# Substitutions in a minibinder against a bacterial cupin domain-containing protein

The target was a bacterial cupin domain-containing protein.

Target sequence: MEQLVEVINLWADEEGVSHFRDIKIPLNAHPMGGALSEPLKTSGLWFRQTEENQDLGWHPAPRRQLVVTLSGGVAELTASDGEARLIHPGDIVLVEDTFGQGHKSKAFDGLPRNSIFIALED

Starting binder sequence: SMSAREIAEQLQKYIDRLMREVAEAGLSKGIVELFEQLEETVQLVIDKQAISQREYRAVRNVIRFLQKETADNPAIRDTLQIILDLLEEPAN

Backbone model:
């Protein structure tokens, strides 16, 4: 199976420590080409521009959401287990650390970013 | 007690008040961004006139964090508490 979308998952364990893991969303191949996933239920979507030199210390996520980076700089996300990931334009993060210590977020290269934030339904 | 519609109307009033208070407070850009995400989340609750327990717990955690970050601003802290109290009732 070669048709999939990779998603970075930031989640919290039972002790409230956040971690990264990698999720592969399978796509259903079409005989004529192309593919799509199973649908995801969403409750809202925002276009967001994050300002230059953004730096936000430890915080929990306010909701389960997908964050799709469209353009601009590189974000650094840090989980409370100590792992950090660089998030480039084109990356997708499933943010689920809605309790515990949460994560840090900063503009790794100081540049602004354009993103889509998509609230997921339970 | 209040109906879901009445709670949504009160939530709209207080989230609007909160964002005015935030705009005047001179907070860091990162903290303002988190308040904006809180506003977005509360707007979802207003629009659907409902909140699940899971959603409530997530919002509560962010509100508590923001109350700590703004401990020296009683207006923001008090408005956050009003919003939290309004969210608790429909979550039950």
């Amino acid at each position: 199976m070669e048709q999939l979308v990779e998603v970075i998952n930031l989640w919290a364990d039972e002790e409230g420590v956040s971690h990264f893991r990698d999720i592969k969303i399978p796509l259903n191949a079409h005989p004529m080409g192309g593919a799509l996933s199973e649908p995801l239920k969403t409750s809202g979507l925002w276009f967001r521009q994050t300002e230059e030199n953004q730096d936000l210390g430890w915080h929990p996520a306010p909701r389960r959401q997908l964050v799709v980076t469209l353009s601009g700089g590189v974000a650094e996300l840090t989980a409370s287990d100590g792992e950090a990931r660089l998030i480039h334009p084109g990356d997708i993060v499933l943010v689920e650390d809605t309790f515990g210590q949460g994560h840090k977020s900063k503009a790794f290269d100081g540049l602004p970013r354009n993103s889509i934030f998509i609230a997921l339904e339970d | 007690s209040m109906s879901a519609r009445e709670i949504a109307e009160q939530l709209q009033k207080y989230i609007d008040r909160l964002m005015r208070e935030v705009a005047e407070a001179g907070l860091s850009k990162g903290i303002v961004e988190l308040f904006e995400q809180l506003e977005e989340t509360v707007q979802l609750v207003i629009d659907k006139q409902a909140i699940s327990q899971r959603e409530y717990r997530a919002v509560r955690n962010v509100i508590r964090f923001l109350q700590k970050e703004t401990a020296d601003n009683p207006a923001i802290r008090d408005t956050l508490q009003i919003i939290l109290d309004l969210l608790e009732e429909p979550a039950n």

All structures and binding outcomes described here were computed predictions, not measurements.

## F65H

In the starting design, which served as the first template, F65 on binder helix 3 lay against target W58, H59 and P60. Where F65H was made, predicted affinity climbed, and the mutant became the template.

The histidine stayed against H59 and P60 and formed a hydrogen bond to the backbone of W58. A flat ring with polar nitrogens probably suited a loop that offered both a packing surface and an exposed backbone. Elsewhere, binder E33 gained contacts with target Q54 and L56, while binder E36, Q37 and L44 lost those with target R48, P62 and S43, respectively.

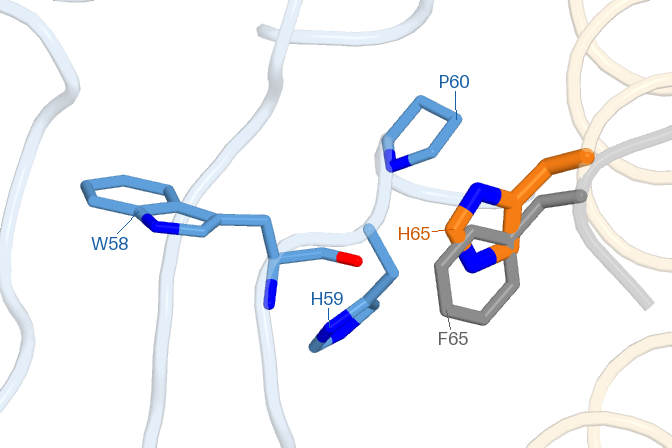
F65H beside target W58, H59 and P60, with the old side chain in gray, the new one in orange and target residues in blue. Each close-up shows one of several predicted models, with close polar atoms joined by dashes; the text goes by what most predictions agree on, which may be fewer bonds.

## L44I

L44, on binder helix 2, rested on W46 in a target strand. The L44I mutant was assessed, and the substitution was predicted to be inconsequential, so the template stood.

Isoleucine kept the W46 contact and also reached target S43. Binder E36 and Q37 gained contacts as E33 lost its own. Either branched hydrophobic side chain appeared able to cover the tryptophan.

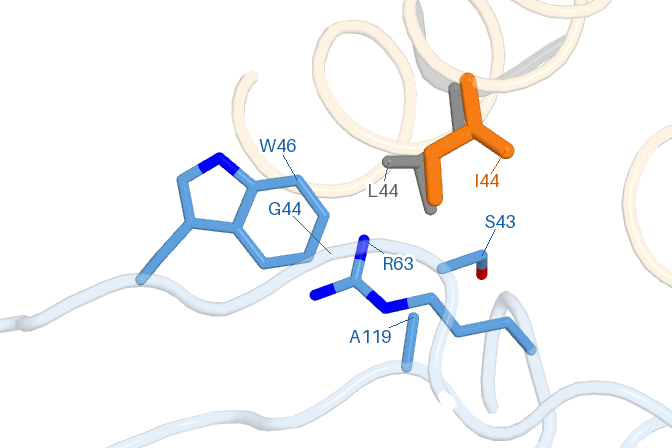
L44I with target S43, G44, W46, R63 and A119.

## L34Q

L34, on binder helix 2, sat against target L56 and H59. The binder was modified through L34Q, and its predicted affinity fell sharply. Leucine was retained.

The mutant could not be placed reliably on the target, leaving its contacts unknown. A polar amide was plausibly a poor replacement for a hydrocarbon at a site where it would have to shed water.

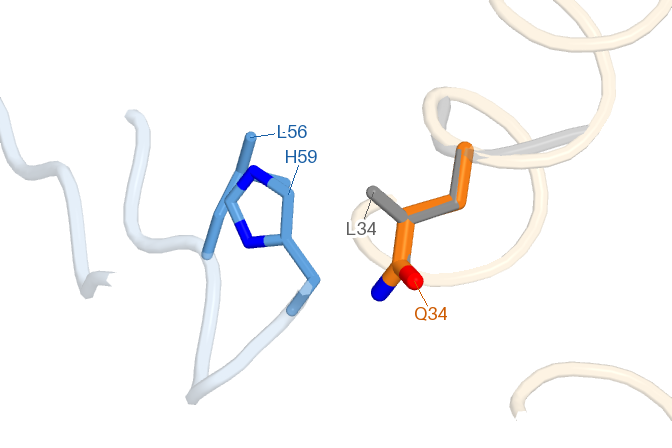
L34Q laid onto the template's pose, with target L56 and H59.

## E55Y

E55, on binder helix 3, had no persistent contact with the target in this template. Where E55Y was introduced, modelled affinity dropped steeply, and the mutant was set aside.

Tyrosine formed hydrogen bonds to target S43 and the backbone of target L120, and binder Q37 came against target P62. These gains did not explain the result, and showed that added contacts need not improve a design.

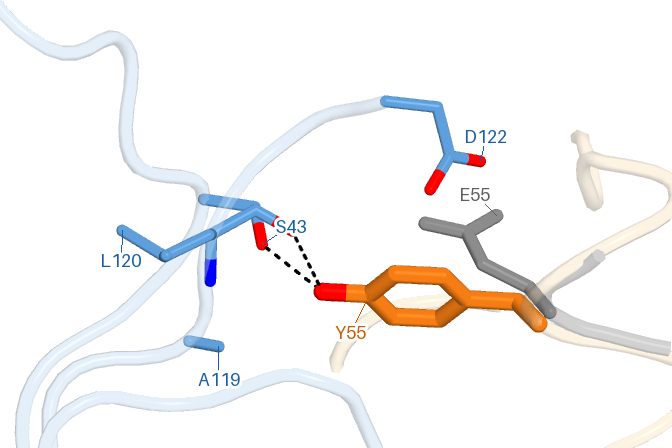
E55Y with target S43, A119, L120 and D122.

## H65S

Binder H65 was hydrogen-bonded to the backbone of target W58 and leaned on H59 and P60. For H65S, the computed verdict was strongly detrimental, and histidine stayed.

No dependable binding arrangement emerged. Serine can form hydrogen bonds but lacks the reach and flat face of histidine or phenylalanine. Together, the three residues suggested that a ring was the basic requirement here and that polarity was a further benefit.

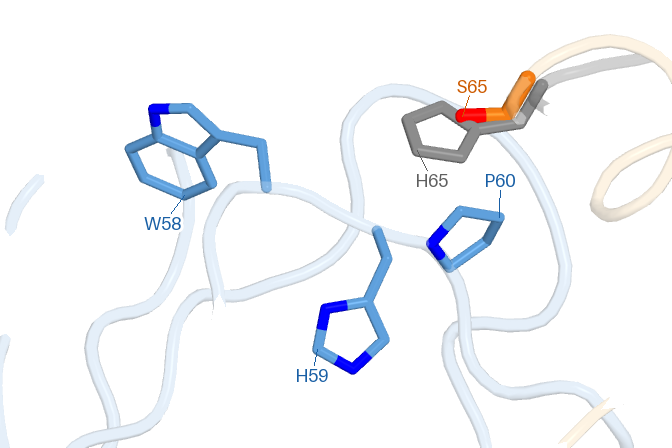
H65S with target W58, H59 and P60.

## Q37M + V45F

On binder helix 2, the backbone of Q37 was hydrogen-bonded to target R63, whereas V45 had no regular partner on the target. The binder was altered through Q37M + V45F, and its predicted affinity rose. Both substitutions entered the template.

M37 settled against target P62, and F45, like the valine, made no lasting contact. A flexible nonpolar side chain may have matched the proline ring better than an amide did, but phenylalanine could also have affected the binder's own packing. Neither substitution was tested alone, so neither could be credited.

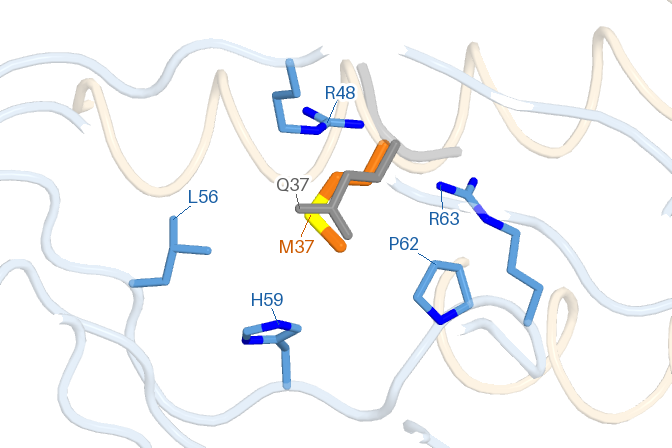
Q37M with target R48, L56, H59, P62 and R63.

## I15L + Q49E

Neither I15, on binder helix 1, nor Q49, in a binder loop, consistently touched the target. Where I15L + Q49E was made, predicted affinity was essentially preserved, and the template was left as it was.

The new residues likewise stayed out of steady contact, although binder E33 gained a salt bridge with target R48. Substitutions of similar size outside the contact surface seemed to be tolerated.

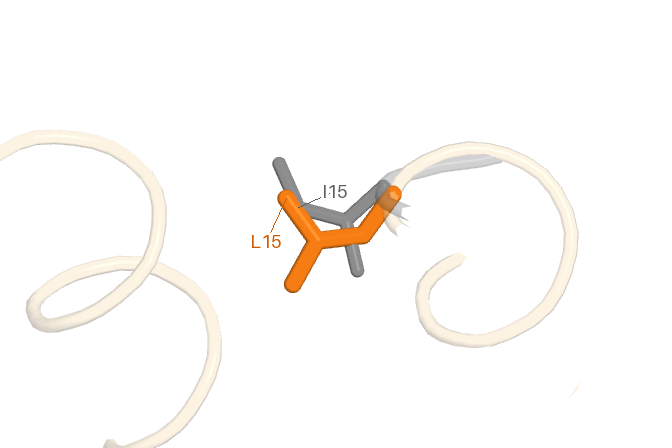
I15L, with no target residue near enough to be drawn.

## L34N

Binder L34 lay against target H59 in this template. Evaluation of L34N gave a prediction of much weaker binding, and it was not adopted.

The binder's position on the target became uncertain. Asparagine is close to leucine in size, yet it fared as poorly as the longer glutamine, which pointed to the loss of nonpolar character as the likely cause.

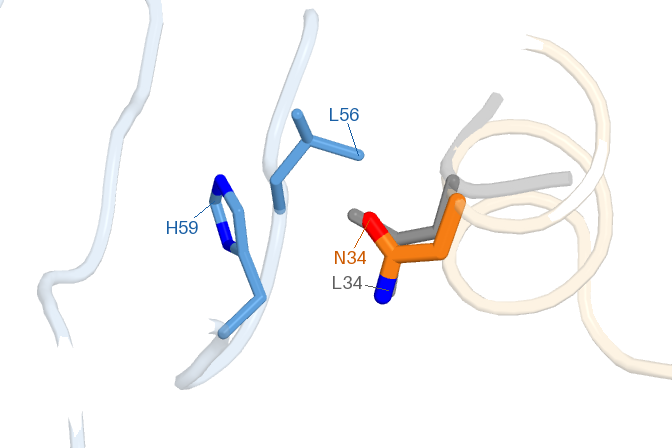
L34N with target L56 and H59.

## K29R + M37W

On binder helix 2, K29 formed a salt bridge with target E51, and M37 touched target P62. With the binder modified through K29R + M37W, computed affinity fell far below that of the template, which was kept.

No trustworthy complex was obtained. Arginine preserved the positive charge, so crowding by the large, rigid tryptophan near P62 was the more obvious suspect. The two effects were not separated, however.

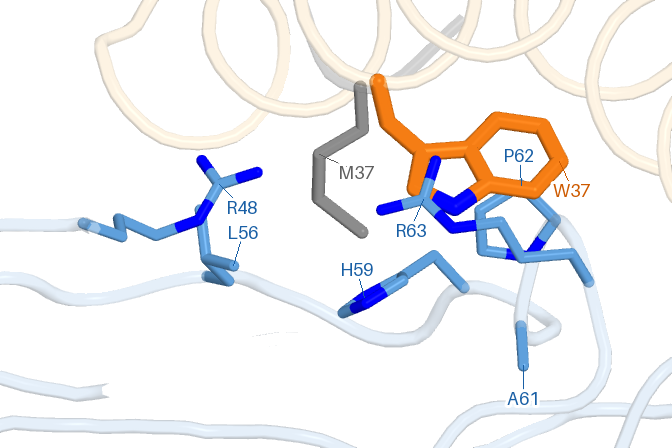
M37W superimposed on the template's pose, with target R48, L56, H59, A61, P62 and R63.

## E55Q + N61Q

On binder helix 3, E55 only grazed target D122, while N61 was hydrogen-bonded to the backbone of target T98 and rested on F99. Where E55Q + N61Q was made, predicted affinity declined, and neither substitution was kept.

Q55 had no stable contact. Q61 still met F99 but lacked the backbone bond, and binder T41 moved against target R63. The extra methylene of glutamine may have carried the amide at position 61 out of bonding position, though a contribution from E55Q could not be excluded.

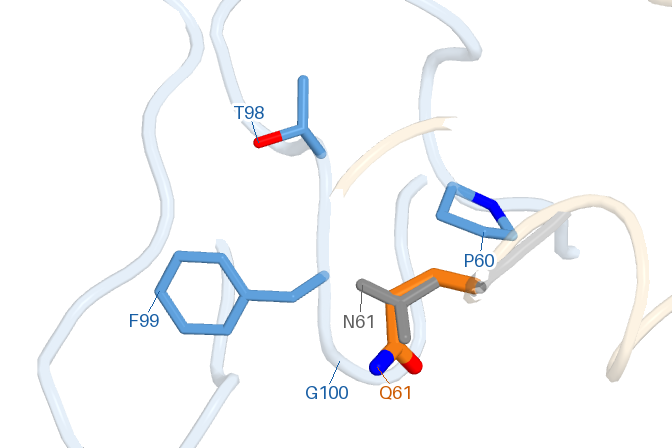
N61Q with target P60, T98, F99 and G100.

## K29E + A58L

Binder K29 was paired with target E51, and A58, on binder helix 3, sat against target T98. The K29E + A58L mutant was judged highly detrimental to predicted binding and was discarded.

Its placement was too uncertain for contacts to be assigned. Glutamate would have faced E51 with a like charge, and leucine would have needed more room than alanine beside T98. Either could have accounted for the loss.

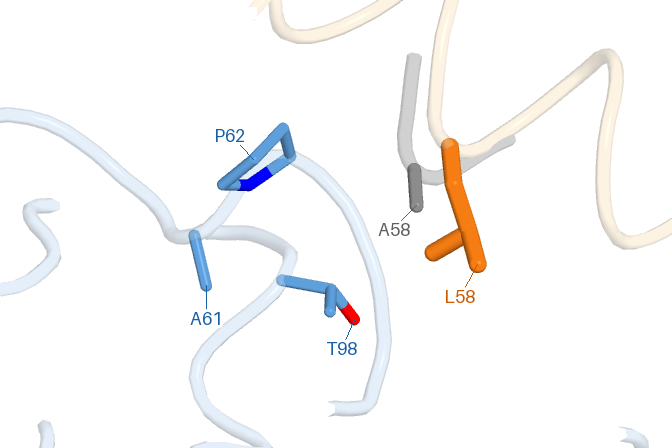
A58L with target A61, P62 and T98.

## E33P

E33, on binder helix 2, was hydrogen-bonded to target Q54 and lay along both Q54 and L56. The binder was changed through E33P, and its expected affinity fell, so glutamate remained.

Proline kept only the L56 contact, and the salt bridge between binder K29 and target E51 disappeared. Proline has no polar side chain to offer Q54 and no backbone NH to support a helix, so it may also have disturbed the preceding turn, which carried K29.

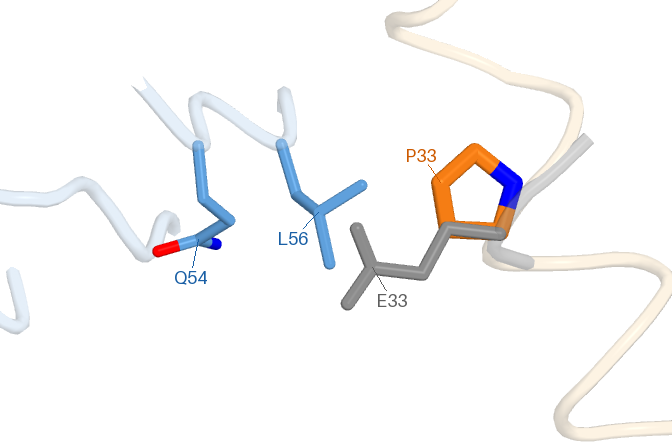
E33P with target Q54 and L56.

## E33M + N61W

Binder E33 engaged target Q54 and L56, and binder N61 engaged target T98 and F99. Where E33M + N61W was introduced, modelled affinity dropped, and the template was unchanged.

M33 only brushed target R48 and L56. W61 lay on target F99 and G100, and binder T41 gained packing with target R63. The hydrogen bonds to Q54 and the T98 backbone were both gone, and the added nonpolar surface apparently did not compensate. The share of each substitution remained unknown.

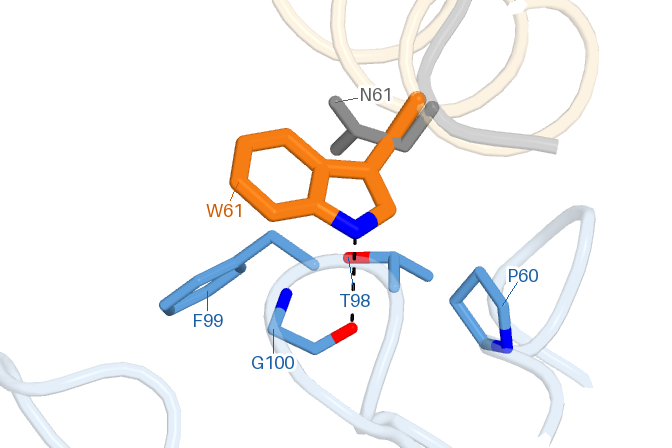
N61W with target P60, T98, F99 and G100.

## A58L

Binder A58, in contact with target T98, was next replaced on its own. The predicted effect of A58L was severely detrimental, and alanine was retained.

The mutant had no well-defined position on the target. Leucine alone was thus sufficient for a large loss, probably because the helix approached the target too closely to admit it. The earlier double mutant therefore revealed nothing certain about K29E.

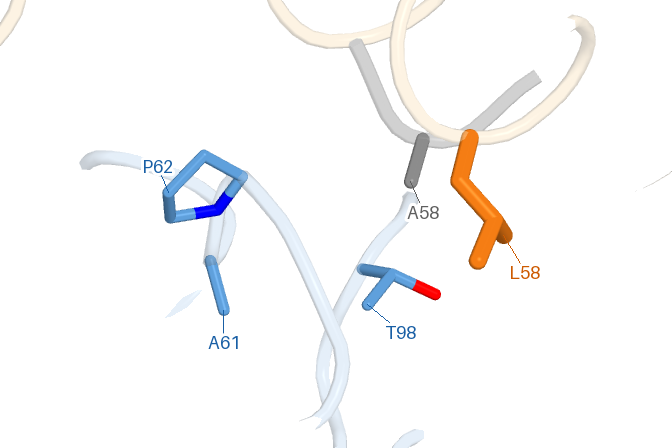
The single substitution A58L with target A61, P62 and T98.

## V62F

V62, on binder helix 3, touched target P60 and P62. The binder was modified through V62F, and its computed affinity rose. This mutant became the template.

Phenylalanine kept both proline contacts and extended to target H59, while binder T41 came to rest on target R63. Aromatic rings pack well against proline, and the larger side chain likely covered a part of the loop that valine could not reach.

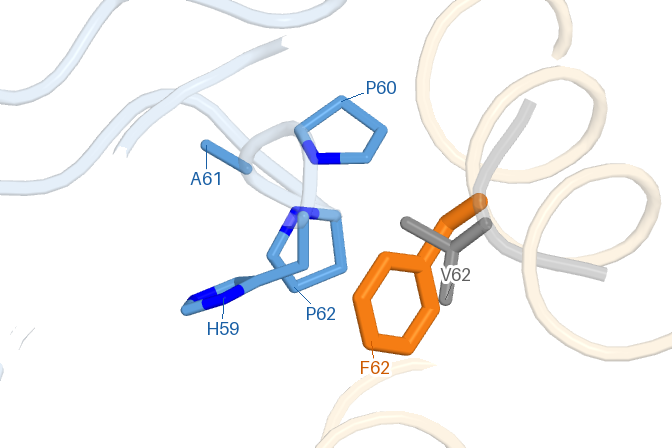
V62F with target H59, P60, A61 and P62.

## L44A

Binder L44 still lay on target W46. Where L44A was made, predicted affinity decreased, and leucine was kept.

Alanine continued to touch W46, and binder L34 gained a contact with target L56. However, the salt bridges from binder E40 to target R63 and from binder K48 to target E121 were lost, as was the packing of binder T41 on R63. Since isoleucine had been tolerated, hydrophobic bulk here probably helped to seat the neighboring stretch of helix.

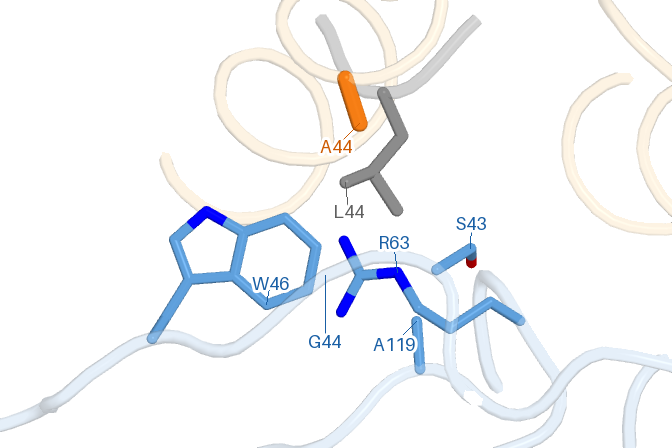
L44A with target S43, G44, W46, R63 and A119.

## L34S + F62V

Binder L34 and F62 both contacted target H59, and F62 also covered target P60 and P62. For L34S + F62V, the verdict was a large loss of predicted affinity, and the template stood.

No reliable bound structure resulted. The pair undid the favorable V62F substitution and again put a polar residue at position 34, presumably removing packing around H59 from both helices. Serine was not tested alone, but the result agreed with those for glutamine and asparagine.

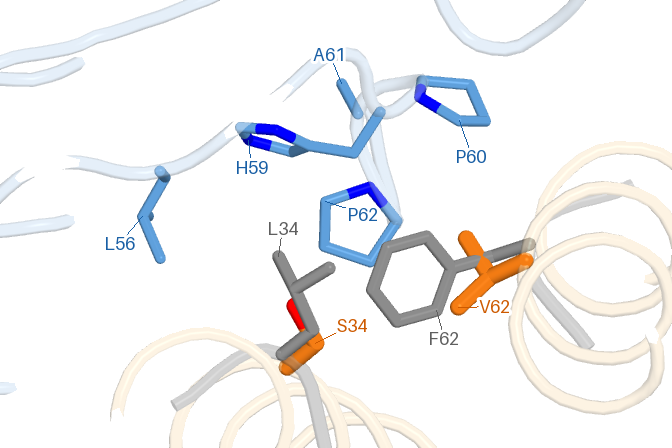
L34S + F62V with target L56, H59, P60, A61 and P62.

## F65H + Q37M + V45F + V62F

The best design overall carried F65H + Q37M + V45F + V62F. It was predicted to bind far better than the starting design, and its interface was modelled with confidence.

Final binder sequence: SMSAREIAEQLQKYIDRLMREVAEAGLSKGIVELFEMLEETVQLFIDKQAISQREYRAVRNFIRHLQKETADNPAIRDTLQIILDLLEEPAN

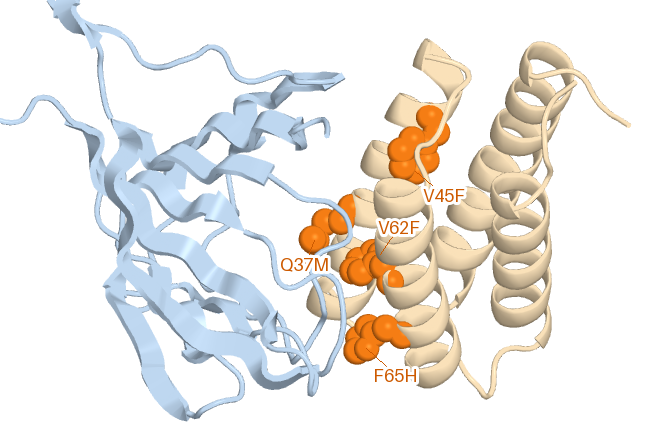
The whole final complex, with the target in pale blue, the binder in pale orange and the side chains that differ from the start as orange spheres.

The predictions favored a binder that covered the target loop from W58 to P62 with nonpolar and aromatic side chains from helices 2 and 3. On the binder, this meant leucine at 34, phenylalanine at 62 and a ring at 65, preferably the hydrogen-bonding histidine. Methionine at 37 joined this patch, although its benefit was seen only together with F45. Nearby, the predictions favored a small residue at binder position 58 against target T98, and leucine or isoleucine at 44 against target W46.

Polar contacts surrounded this core. The preferred designs kept binder E33 bonded to target Q54 and binder N61 bonded to the target T98 backbone, though N61 was only ever replaced in double mutants. Salt bridges joined binder K29 to target E51, E40 to target R48 and R63, K48 to target E121, and R54 to target D122, but none was tested in isolation.

The predictions disfavored polar residues at binder position 34, serine at 65, leucine at 58, alanine at 44, proline at 33 and tyrosine at 55. Tryptophan at 37 or 61 was also suspect, on the evidence of double mutants alone. Added bulk was favored where there appeared to be room for it, as at binder position 62 over the target's prolines.